User: The target is the biotin carboxyl carrier protein subunit of acetyl-CoA carboxylase from Bacteroidota.

Target sequence: MDQLIKAMGYADKKIQAFKELKAPMPGLILEIQVSEGQDIEEGDTLLILEAMKMENVIKAPGSGKVKRILLEKGAKVDKNEVIIEMA

Starting antibody Fv: VH: EVQLVESGGGLVQPGGSLRLSCAASGFTLSKYYMHWVRQAPGKGLEWVAKIDRGGTKTYYADSVKGRFTISADTSKNTAYLQMNSLRAEDTAVYYCSRYDPRGIPVGLDYWGQGTLVTVSS VL: DIQMTQSPSSLSASVGDRVTITCRASQDIDDDLAWYQQKPGKAPKLLIYSADNLQSGVPSRFSGSRSGTDFTLTISSLQPEDFATYYCQQDNAGPPWTFGQGTKVEIK

The predicted pose of the binder on its target:
Amino acid sequence: MDQLIKAMGYADKKIQAFKELKAPMPGLILEIQVSEGQDIEEGDTLLILEAMKMENVIKAPGSGKVKRILLEKGAKVDKNEVIIEMA
Amino acid sequence: EVQLVESGGGLVQPGGSLRLSCAASGFTLSKYYMHWVRQAPGKGLEWVAKIDRGGTKTYYADSVKGRFTISADTSKNTAYLQMNSLRAEDTAVYYCSRYDPRGIPVGLDYWGQGTLVTVSS
Amino acid sequence: DIQMTQSPSSLSASVGDRVTITCRASQDIDDDLAWYQQKPGKAPKLLIYSADNLQSGVPSRFSGSRSGTDFTLTISSLQPEDFATYYCQQDNAGPPWTFGQGTKVEIK
Repeated sequence: MDQLIKAMGYADKKIQAFKELKAPMPGLILEIQVSEGQDIEEGDTLLILEAMKMENVIKAPGSGKVKRILLEKGAKVDKNEVIIEMA
Repeated sequence: EVQLVESGGGLVQPGGSLRLSCAASGFTLSKYYMHWVRQAPGKGLEWVAKIDRGGTKTYYADSVKGRFTISADTSKNTAYLQMNSLRAEDTAVYYCSRYDPRGIPVGLDYWGQGTLVTVSS
Repeated sequence: DIQMTQSPSSLSASVGDRVTITCRASQDIDDDLAWYQQKPGKAPKLLIYSADNLQSGVPSRFSGSRSGTDFTLTISSLQPEDFATYYCQQDNAGPPWTFGQGTKVEIK
């Protein structure tokens, strides 16, 4: 029962994760690879973030549509700063 | 005082080109998304184009894709709309406006006075 | 594309009347709707953002509300300076960010 509920909750978690993409760590946005209105699938690259002198590829945790892109290439971000809003 | 001033409108023949300017004062243009919205005589408002902060992503209405290009020059605090292959249905007053996706209000809070573009033989 | 259907297209009203204008979205747009006022020969002016938030400097007789995909602009007591054309615009999820056709409010 609990594992089935958790499996069903996985879809709900993916829907909630599409509300906002937050920076997982402080860094510099090197590239944003999506546009407003673009349909996204799990695993699609959303952006590249430079942190600790390494490029970190940030991928979509699920499906959705990009609503707003709040920050641009060259922006410095703090951990948990919202970069992309999902529809 | 926030101000937007459009210029560059005029009379042009079909197939011709014009470049519109939107000079901003009282705010830093590169901190805002900039929009162009047009209004044909006696008609409603139609969204035309949007450019993000920093000028790296641009968006267009289907009716103008491939013909119009939005751009910005942050050193001049000015946005532009290059209009090529103009058609009679492009005849309108063109407004520029600003938008801050993170701000309050989340809307087109300041508009220029508009510049008239007439496309006619 | 998201269609925004305004009603009525025009109305006549007297000073002091309560005026209601409706804008319907063709799909769910959350609260991503703004209302603009435009007077002849002038640029539009933002009145309401995010469906029901009053823009700074706008009189409190203006209000907005949402029920599902139906959005309403209300003027509680119409004033002489409120005779204008009103537009809604959605700014949900990507282009195009469409306007309604407009509602002209005229003096009776």

All structures and changes in binding here are predictions, not measurements.

With each chain numbered sequentially and target residues unprefixed, the first trial is L:D32I. What happens?

Model: L:D32, in CDR-L1, forms salt bridges with K67 and R68. The substitution is predicted to impair binding severely, and no reliable pose emerges. Isoleucine cannot pair with these positive side chains, which probably explains the loss.

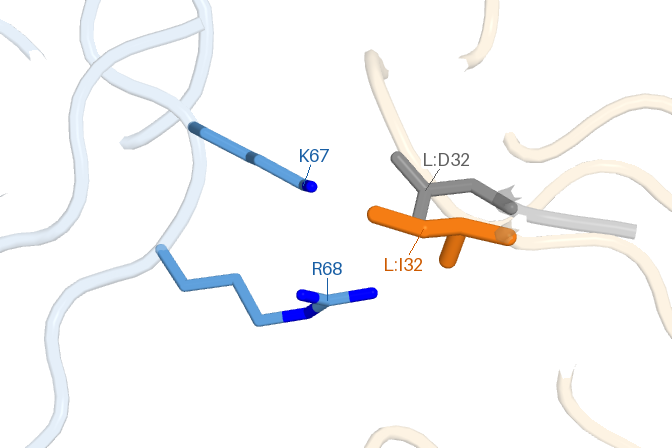
L:D32I is overlaid on the earlier pose beside K67 and R68, with the old side chain gray, the new one orange and target residues blue. In every panel, a dashed line is a polar contact in that particular model; the discussion ignores those that don't recur across predictions.

User: What about L:N92Y?

Model: L:N92, in CDR-L3, only grazes K67. The variant outperforms the start in silico and becomes the baseline. Tyrosine rests against K67 and A87, its ring likely covering nonpolar surface that asparagine leaves exposed.

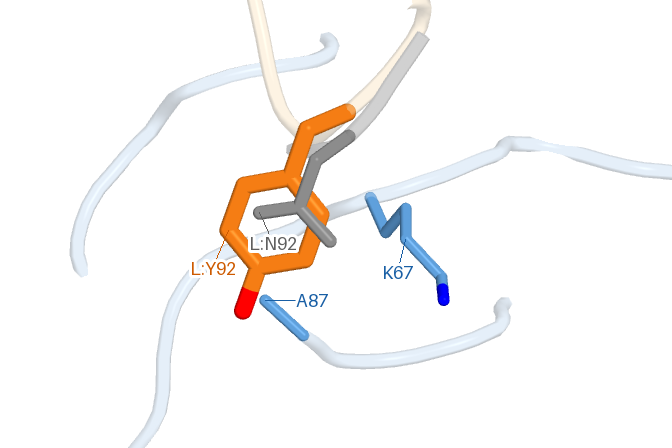
L:N92Y is shown with K67 and A87.

User: And L:D91N/L:Y92D together?

Model: L:D91, also in CDR-L3, holds R68 through a salt bridge and a backbone hydrogen bond, while L:Y92 lies against K67 and A87. The pair underperforms in silico and is dropped. Its pose is uncertain, and this trial alone cannot apportion blame between the lost charge and the replaced ring.

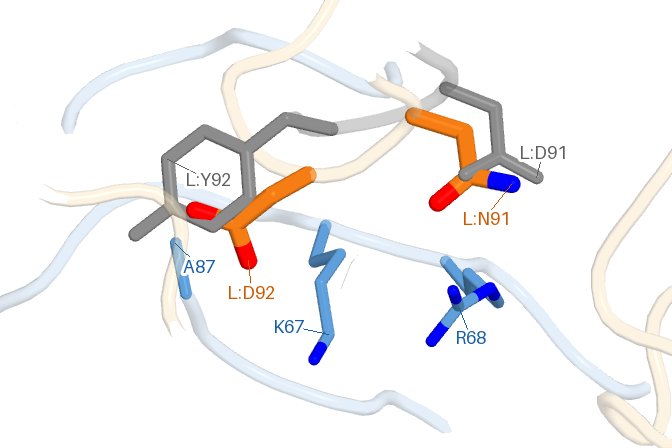
L:D91N/L:Y92D is shown with K67, R68 and A87.

User: How does H:Y59W fare?

Model: H:Y59, in CDR-H2, lies against S35 and E36 and hydrogen-bonds to the E36 backbone. Tryptophan is predicted to impair binding sharply, so tyrosine stays. No dependable pose results, but the bulkier ring probably cannot reproduce tyrosine's fit and hydrogen bond.

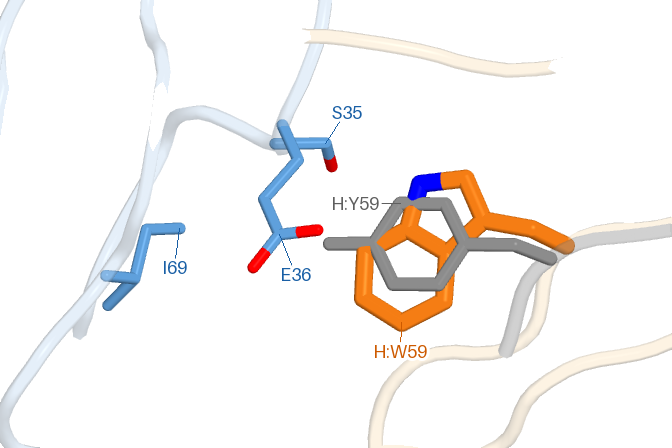
H:Y59W is shown with S35, E36 and I69.

User: What does L:G94Y do?

Model: L:G94, in CDR-L3, brushes E36, G37 and V66. The variant underperforms badly in silico and is discarded, with no clear placement on the target. There may be no room for a ring, or the loop may need glycine's flexibility.

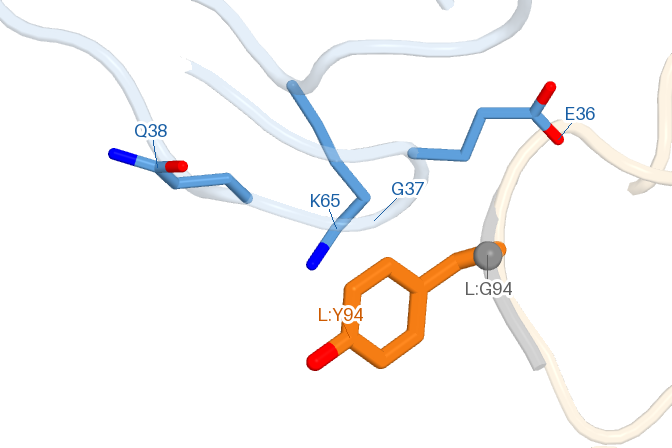
L:G94Y is overlaid on the earlier pose near E36, G37, Q38 and K65.

User: What about L:Y92D alone?

Model: This removes the ring lying against K67 and A87. It is predicted to impair binding, and the baseline stands. Aspartate pairs with K67 and H:K57 meets I69, but L:D30 loses its own salt bridge to K67 and L:A93 leaves K65 and K67. The new charge seems merely to replace an existing pairing, at the cost of packing.

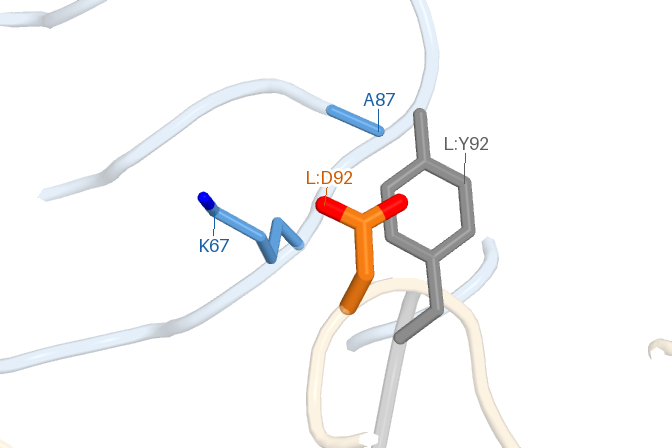
L:Y92D is shown with K67 and A87.

User: And H:K57A?

Model: H:K57, in CDR-H2, hydrogen-bonds to the backbone of I32 and V34. Alanine underperforms in silico and is not kept. It makes no lasting contact, although H:Y33 now touches E36. Lysine's reach and its ability to donate hydrogen bonds are probably what this site needs.

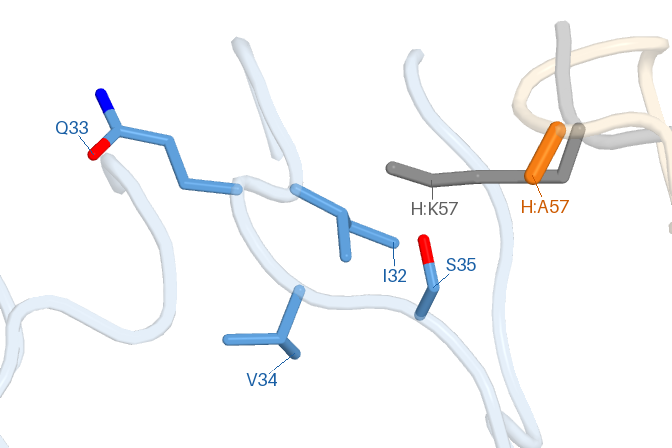
H:K57A is shown with I32, Q33, V34 and S35.

User: How about L:A93F?

Model: L:A93, in CDR-L3, nestles against K65 and K67. Phenylalanine is predicted to impair binding greatly, so alanine remains. The variant has no trustworthy pose, plausibly because a space suited to a methyl group cannot hold a ring.

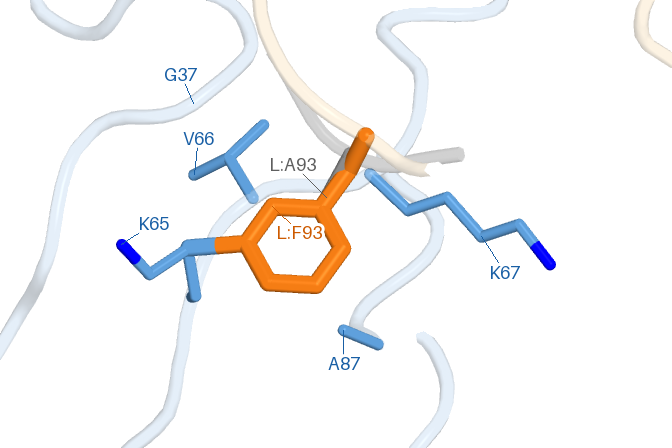
L:A93F is shown with G37, K65, V66, K67 and A87.

User: What happens with H:R102K?

Model: H:R102, in CDR-H3, leans on L70 and forms a salt bridge with E81. Predicted binding is essentially unchanged, and the baseline keeps arginine. Lysine retains the L70 contact without the salt bridge, suggesting that the E81 pairing contributes little.

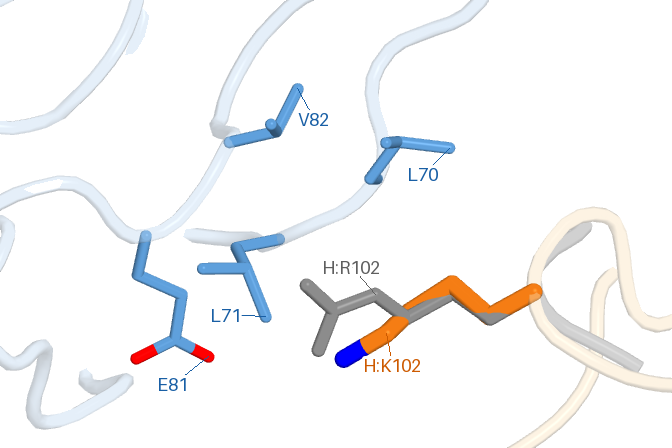
H:R102K is shown with L70, L71, E81 and V82.

User: And H:Y99D/H:R102Y?

Model: Both sit in CDR-H3, where H:Y99 hydrogen-bonds to R68 and H:R102 contacts L70 and E81. The combination underperforms in silico and is set aside. Aspartate could in principle pair with R68, but no reliable pose shows this, and the effects of the two substitutions cannot be separated.

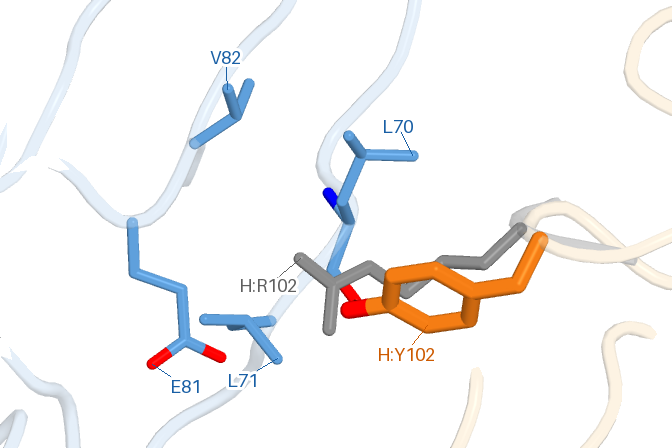
The H:R102Y substitution is shown with L70, L71, E81 and V82.

User: What does L:D91T do?

Model: It replaces the aspartate that has a salt bridge and a backbone hydrogen bond with R68. In silico the variant is about level with the baseline, which stays. Threonine only skims R68, while H:K57 gains contact with I69. A negative charge here appears dispensable.

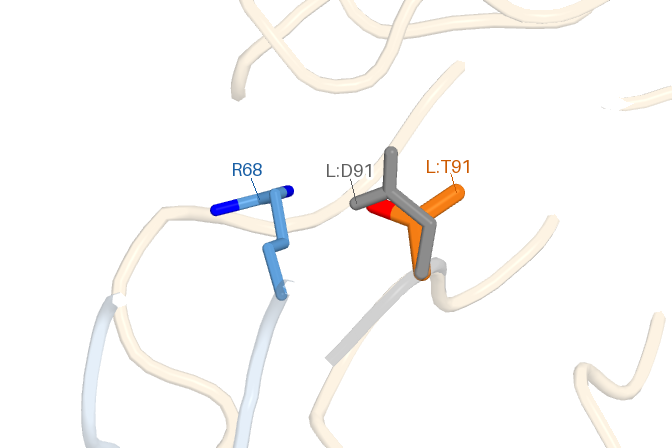
L:D91T is shown with R68.

User: How does H:Y59R compare?

Model: The tyrosine covers S35 and E36 and bonds to the E36 backbone. Arginine is predicted to impair binding and is not adopted. It keeps the hydrogen bond and adds a salt bridge with E36, but the ring's packing disappears, as does the contact of L:A93 with K67. Together with the tryptophan result, this suggests that tyrosine's particular shape matters.

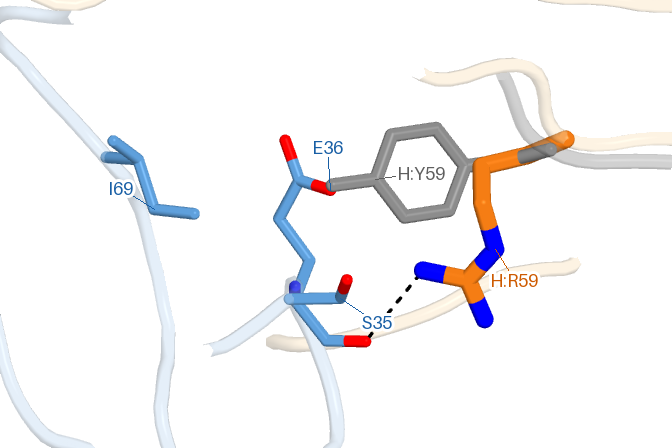
H:Y59R is shown with S35, E36 and I69.

User: What about H:G54P?

Model: H:G54, in CDR-H2, lies just within reach of E72. Proline underperforms in silico, so glycine stays. The pose is uncertain and the contacts offer little explanation, though proline's rigid backbone could distort the loop.

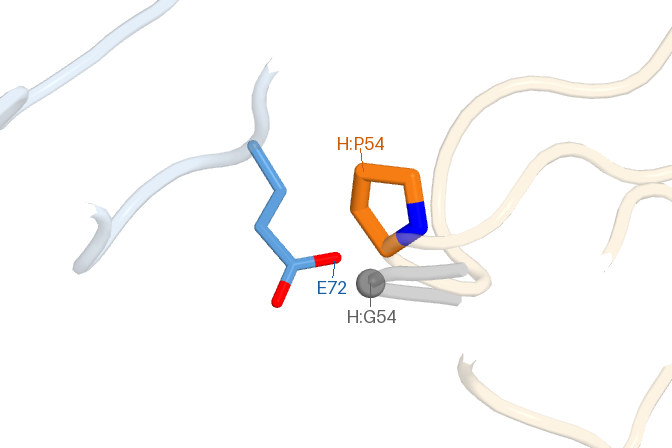
H:G54P is shown with E72.

User: And L:D91N alone?

Model: L:D91 still has its salt bridge and backbone hydrogen bond with R68. This substitution is predicted to improve binding and joins L:N92Y in the baseline. Asparagine keeps the backbone bond and gives up the salt bridge. H:Y99 loses its hydrogen bond to R68, while H:Y33 and H:D52 gain contacts with E72.

As with threonine, the charge seems unnecessary, and asparagine may do better by preserving the backbone bond. The earlier setback with L:D91N/L:Y92D therefore probably comes from L:Y92D.

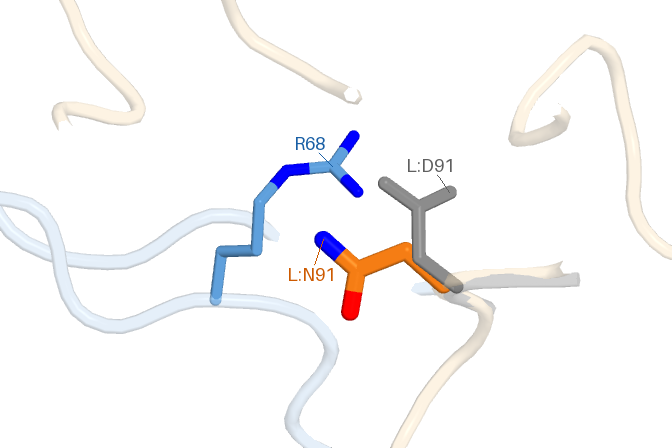
L:D91N is shown with R68.

User: What happens with H:R53F?

Model: H:R53, in CDR-H2, hydrogen-bonds to the L70 backbone and holds E72 by a salt bridge and a backbone hydrogen bond. Phenylalanine outperforms it in silico and is carried forward. The ring spreads across I69, L70, L71 and E72, and covering this largely nonpolar stretch likely outweighs the lost polar bonds. Meanwhile H:K31 pairs with E72, H:Y33 switches from E72 to E36, and the negative H:D52 now sits near E36 instead of E72.

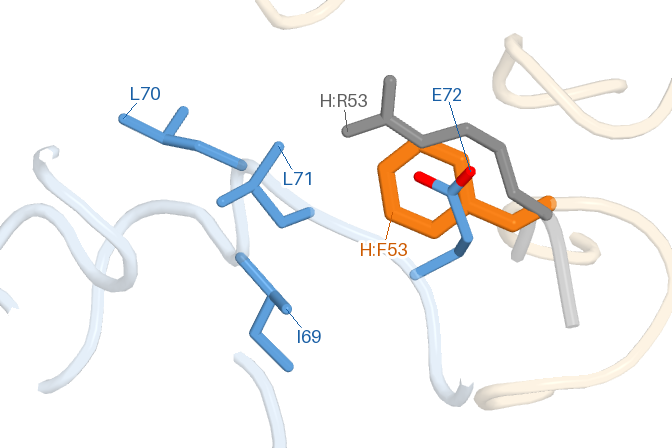
H:R53F is shown with I69, L70, L71 and E72.

User: How about H:R102F?

Model: In this baseline, H:R102 rests on L70 and L71 and hydrogen-bonds to the L70 backbone. A large loss in binding is predicted, and arginine is retained. The variant finds no convincing pose. Since lysine is tolerated, the position may need a flexible, positive side chain despite the neighboring leucines.

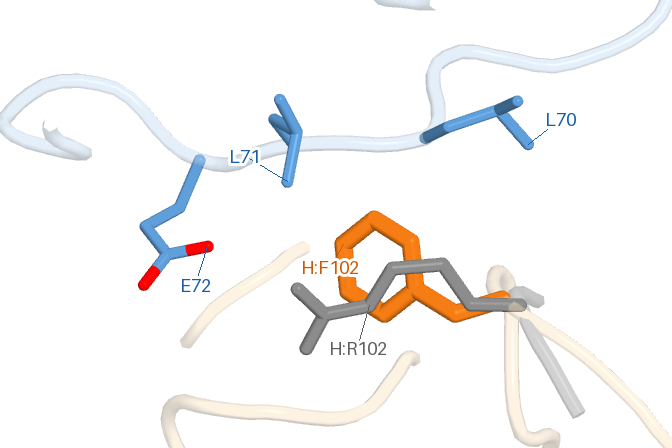
H:R102F is overlaid on the earlier pose beside L70, L71 and E72.

User: What does H:Y33K/H:Y99F do?

Model: H:Y33, in CDR-H1, touches R68 and hydrogen-bonds to E36 and the I69 backbone. H:Y99 lies against R68 and is again hydrogen-bonded to it. The pair is predicted to improve binding and becomes the baseline.

H:K33 keeps the I69 bond and forms a salt bridge with E36, while H:F99 stays against R68 without a hydroxyl. L:D32 regains its salt bridge to R68. Lost are the contacts of H:K31 with E72, H:F53 with I69, and H:T56 with the K73 backbone. Better charge matching around E36 may help, but neither substitution can be credited alone.

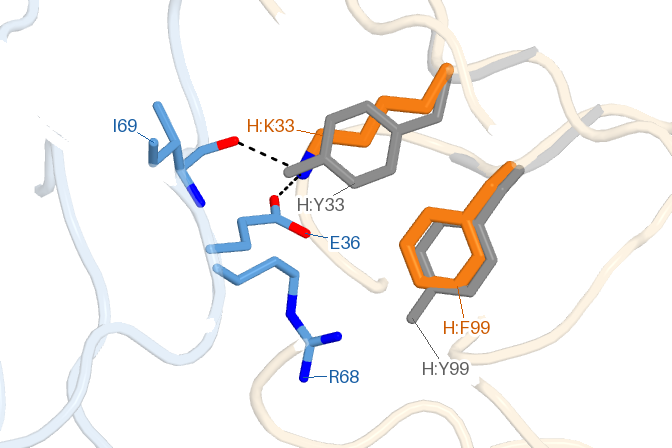
H:Y33K/H:Y99F is shown with E36, R68 and I69.

User: And H:K33R?

Model: H:K33 pairs with E36 and bonds to the I69 backbone. Arginine underperforms in silico, so lysine stays. Both interactions persist and H:K57 gains contact with I69, so the contacts do not explain the decline. The broader guanidinium group may simply fit less well.

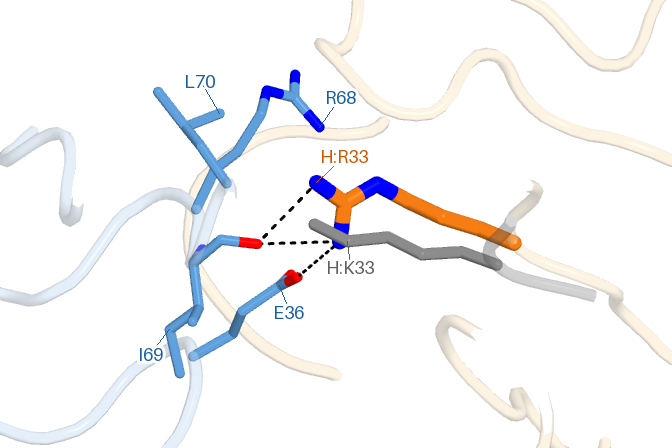
H:K33R is shown with E36, R68, I69 and L70.

User: Which design is best overall, and what does this target want?

Model: The best carries H:Y33K/H:R53F/H:Y99F/L:D91N/L:N92Y. It far outperforms the start in silico, and its interface is predicted with confidence.

Final sequence: VH: EVQLVESGGGLVQPGGSLRLSCAASGFTLSKYKMHWVRQAPGKGLEWVAKIDFGGTKTYYADSVKGRFTISADTSKNTAYLQMNSLRAEDTAVYYCSRFDPRGIPVGLDYWGQGTLVTVSS VL: DIQMTQSPSSLSASVGDRVTITCRASQDIDDDLAWYQQKPGKAPKLLIYSADNLQSGVPSRFSGSRSGTDFTLTISSLQPEDFATYYCQQNYAGPPWTFGQGTKVEIK

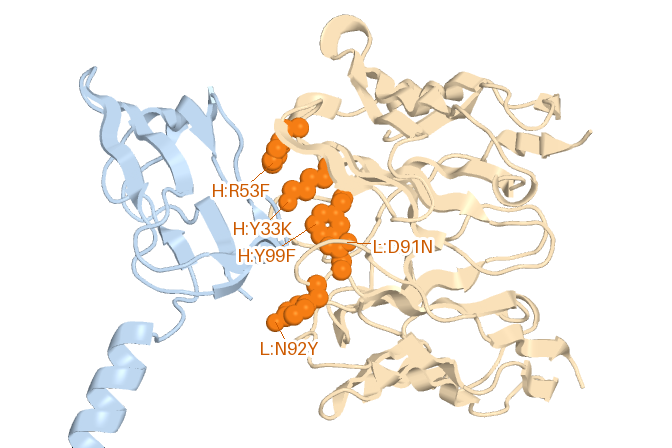
The final complex is shown with the target pale blue, the binder pale orange and the side chains that differ from the start as orange spheres.

The predictions favor positive residues around E36, supplied by H:K33 and H:K50, and negative ones facing K67 and R68, supplied by L:D30 and L:D32. They also favor hydrogen bonds to the target's backbone: H:K57 to I32 and V34, H:Y59 to E36, and H:K33 to I69. A neutral L:N91 suits R68, which it holds through a backbone bond.

Aromatic rings are favored at particular sites: H:F53 on L71 and E72, L:Y92 on K67 and A87, H:Y59 on S35 and E36, and H:F99 on R68. H:R102 is best left as arginine or lysine, although it is not among the final design's main contacts.

The predictions disfavor large rings at L:A93, L:G94 and H:R102, proline at H:G54, tryptophan at H:Y59 and arginine at H:K33, as well as removing the charge of L:D32 or shortening H:K57. They also argue against trading a well-seated tyrosine for a salt bridge, as L:Y92D and H:Y59R do.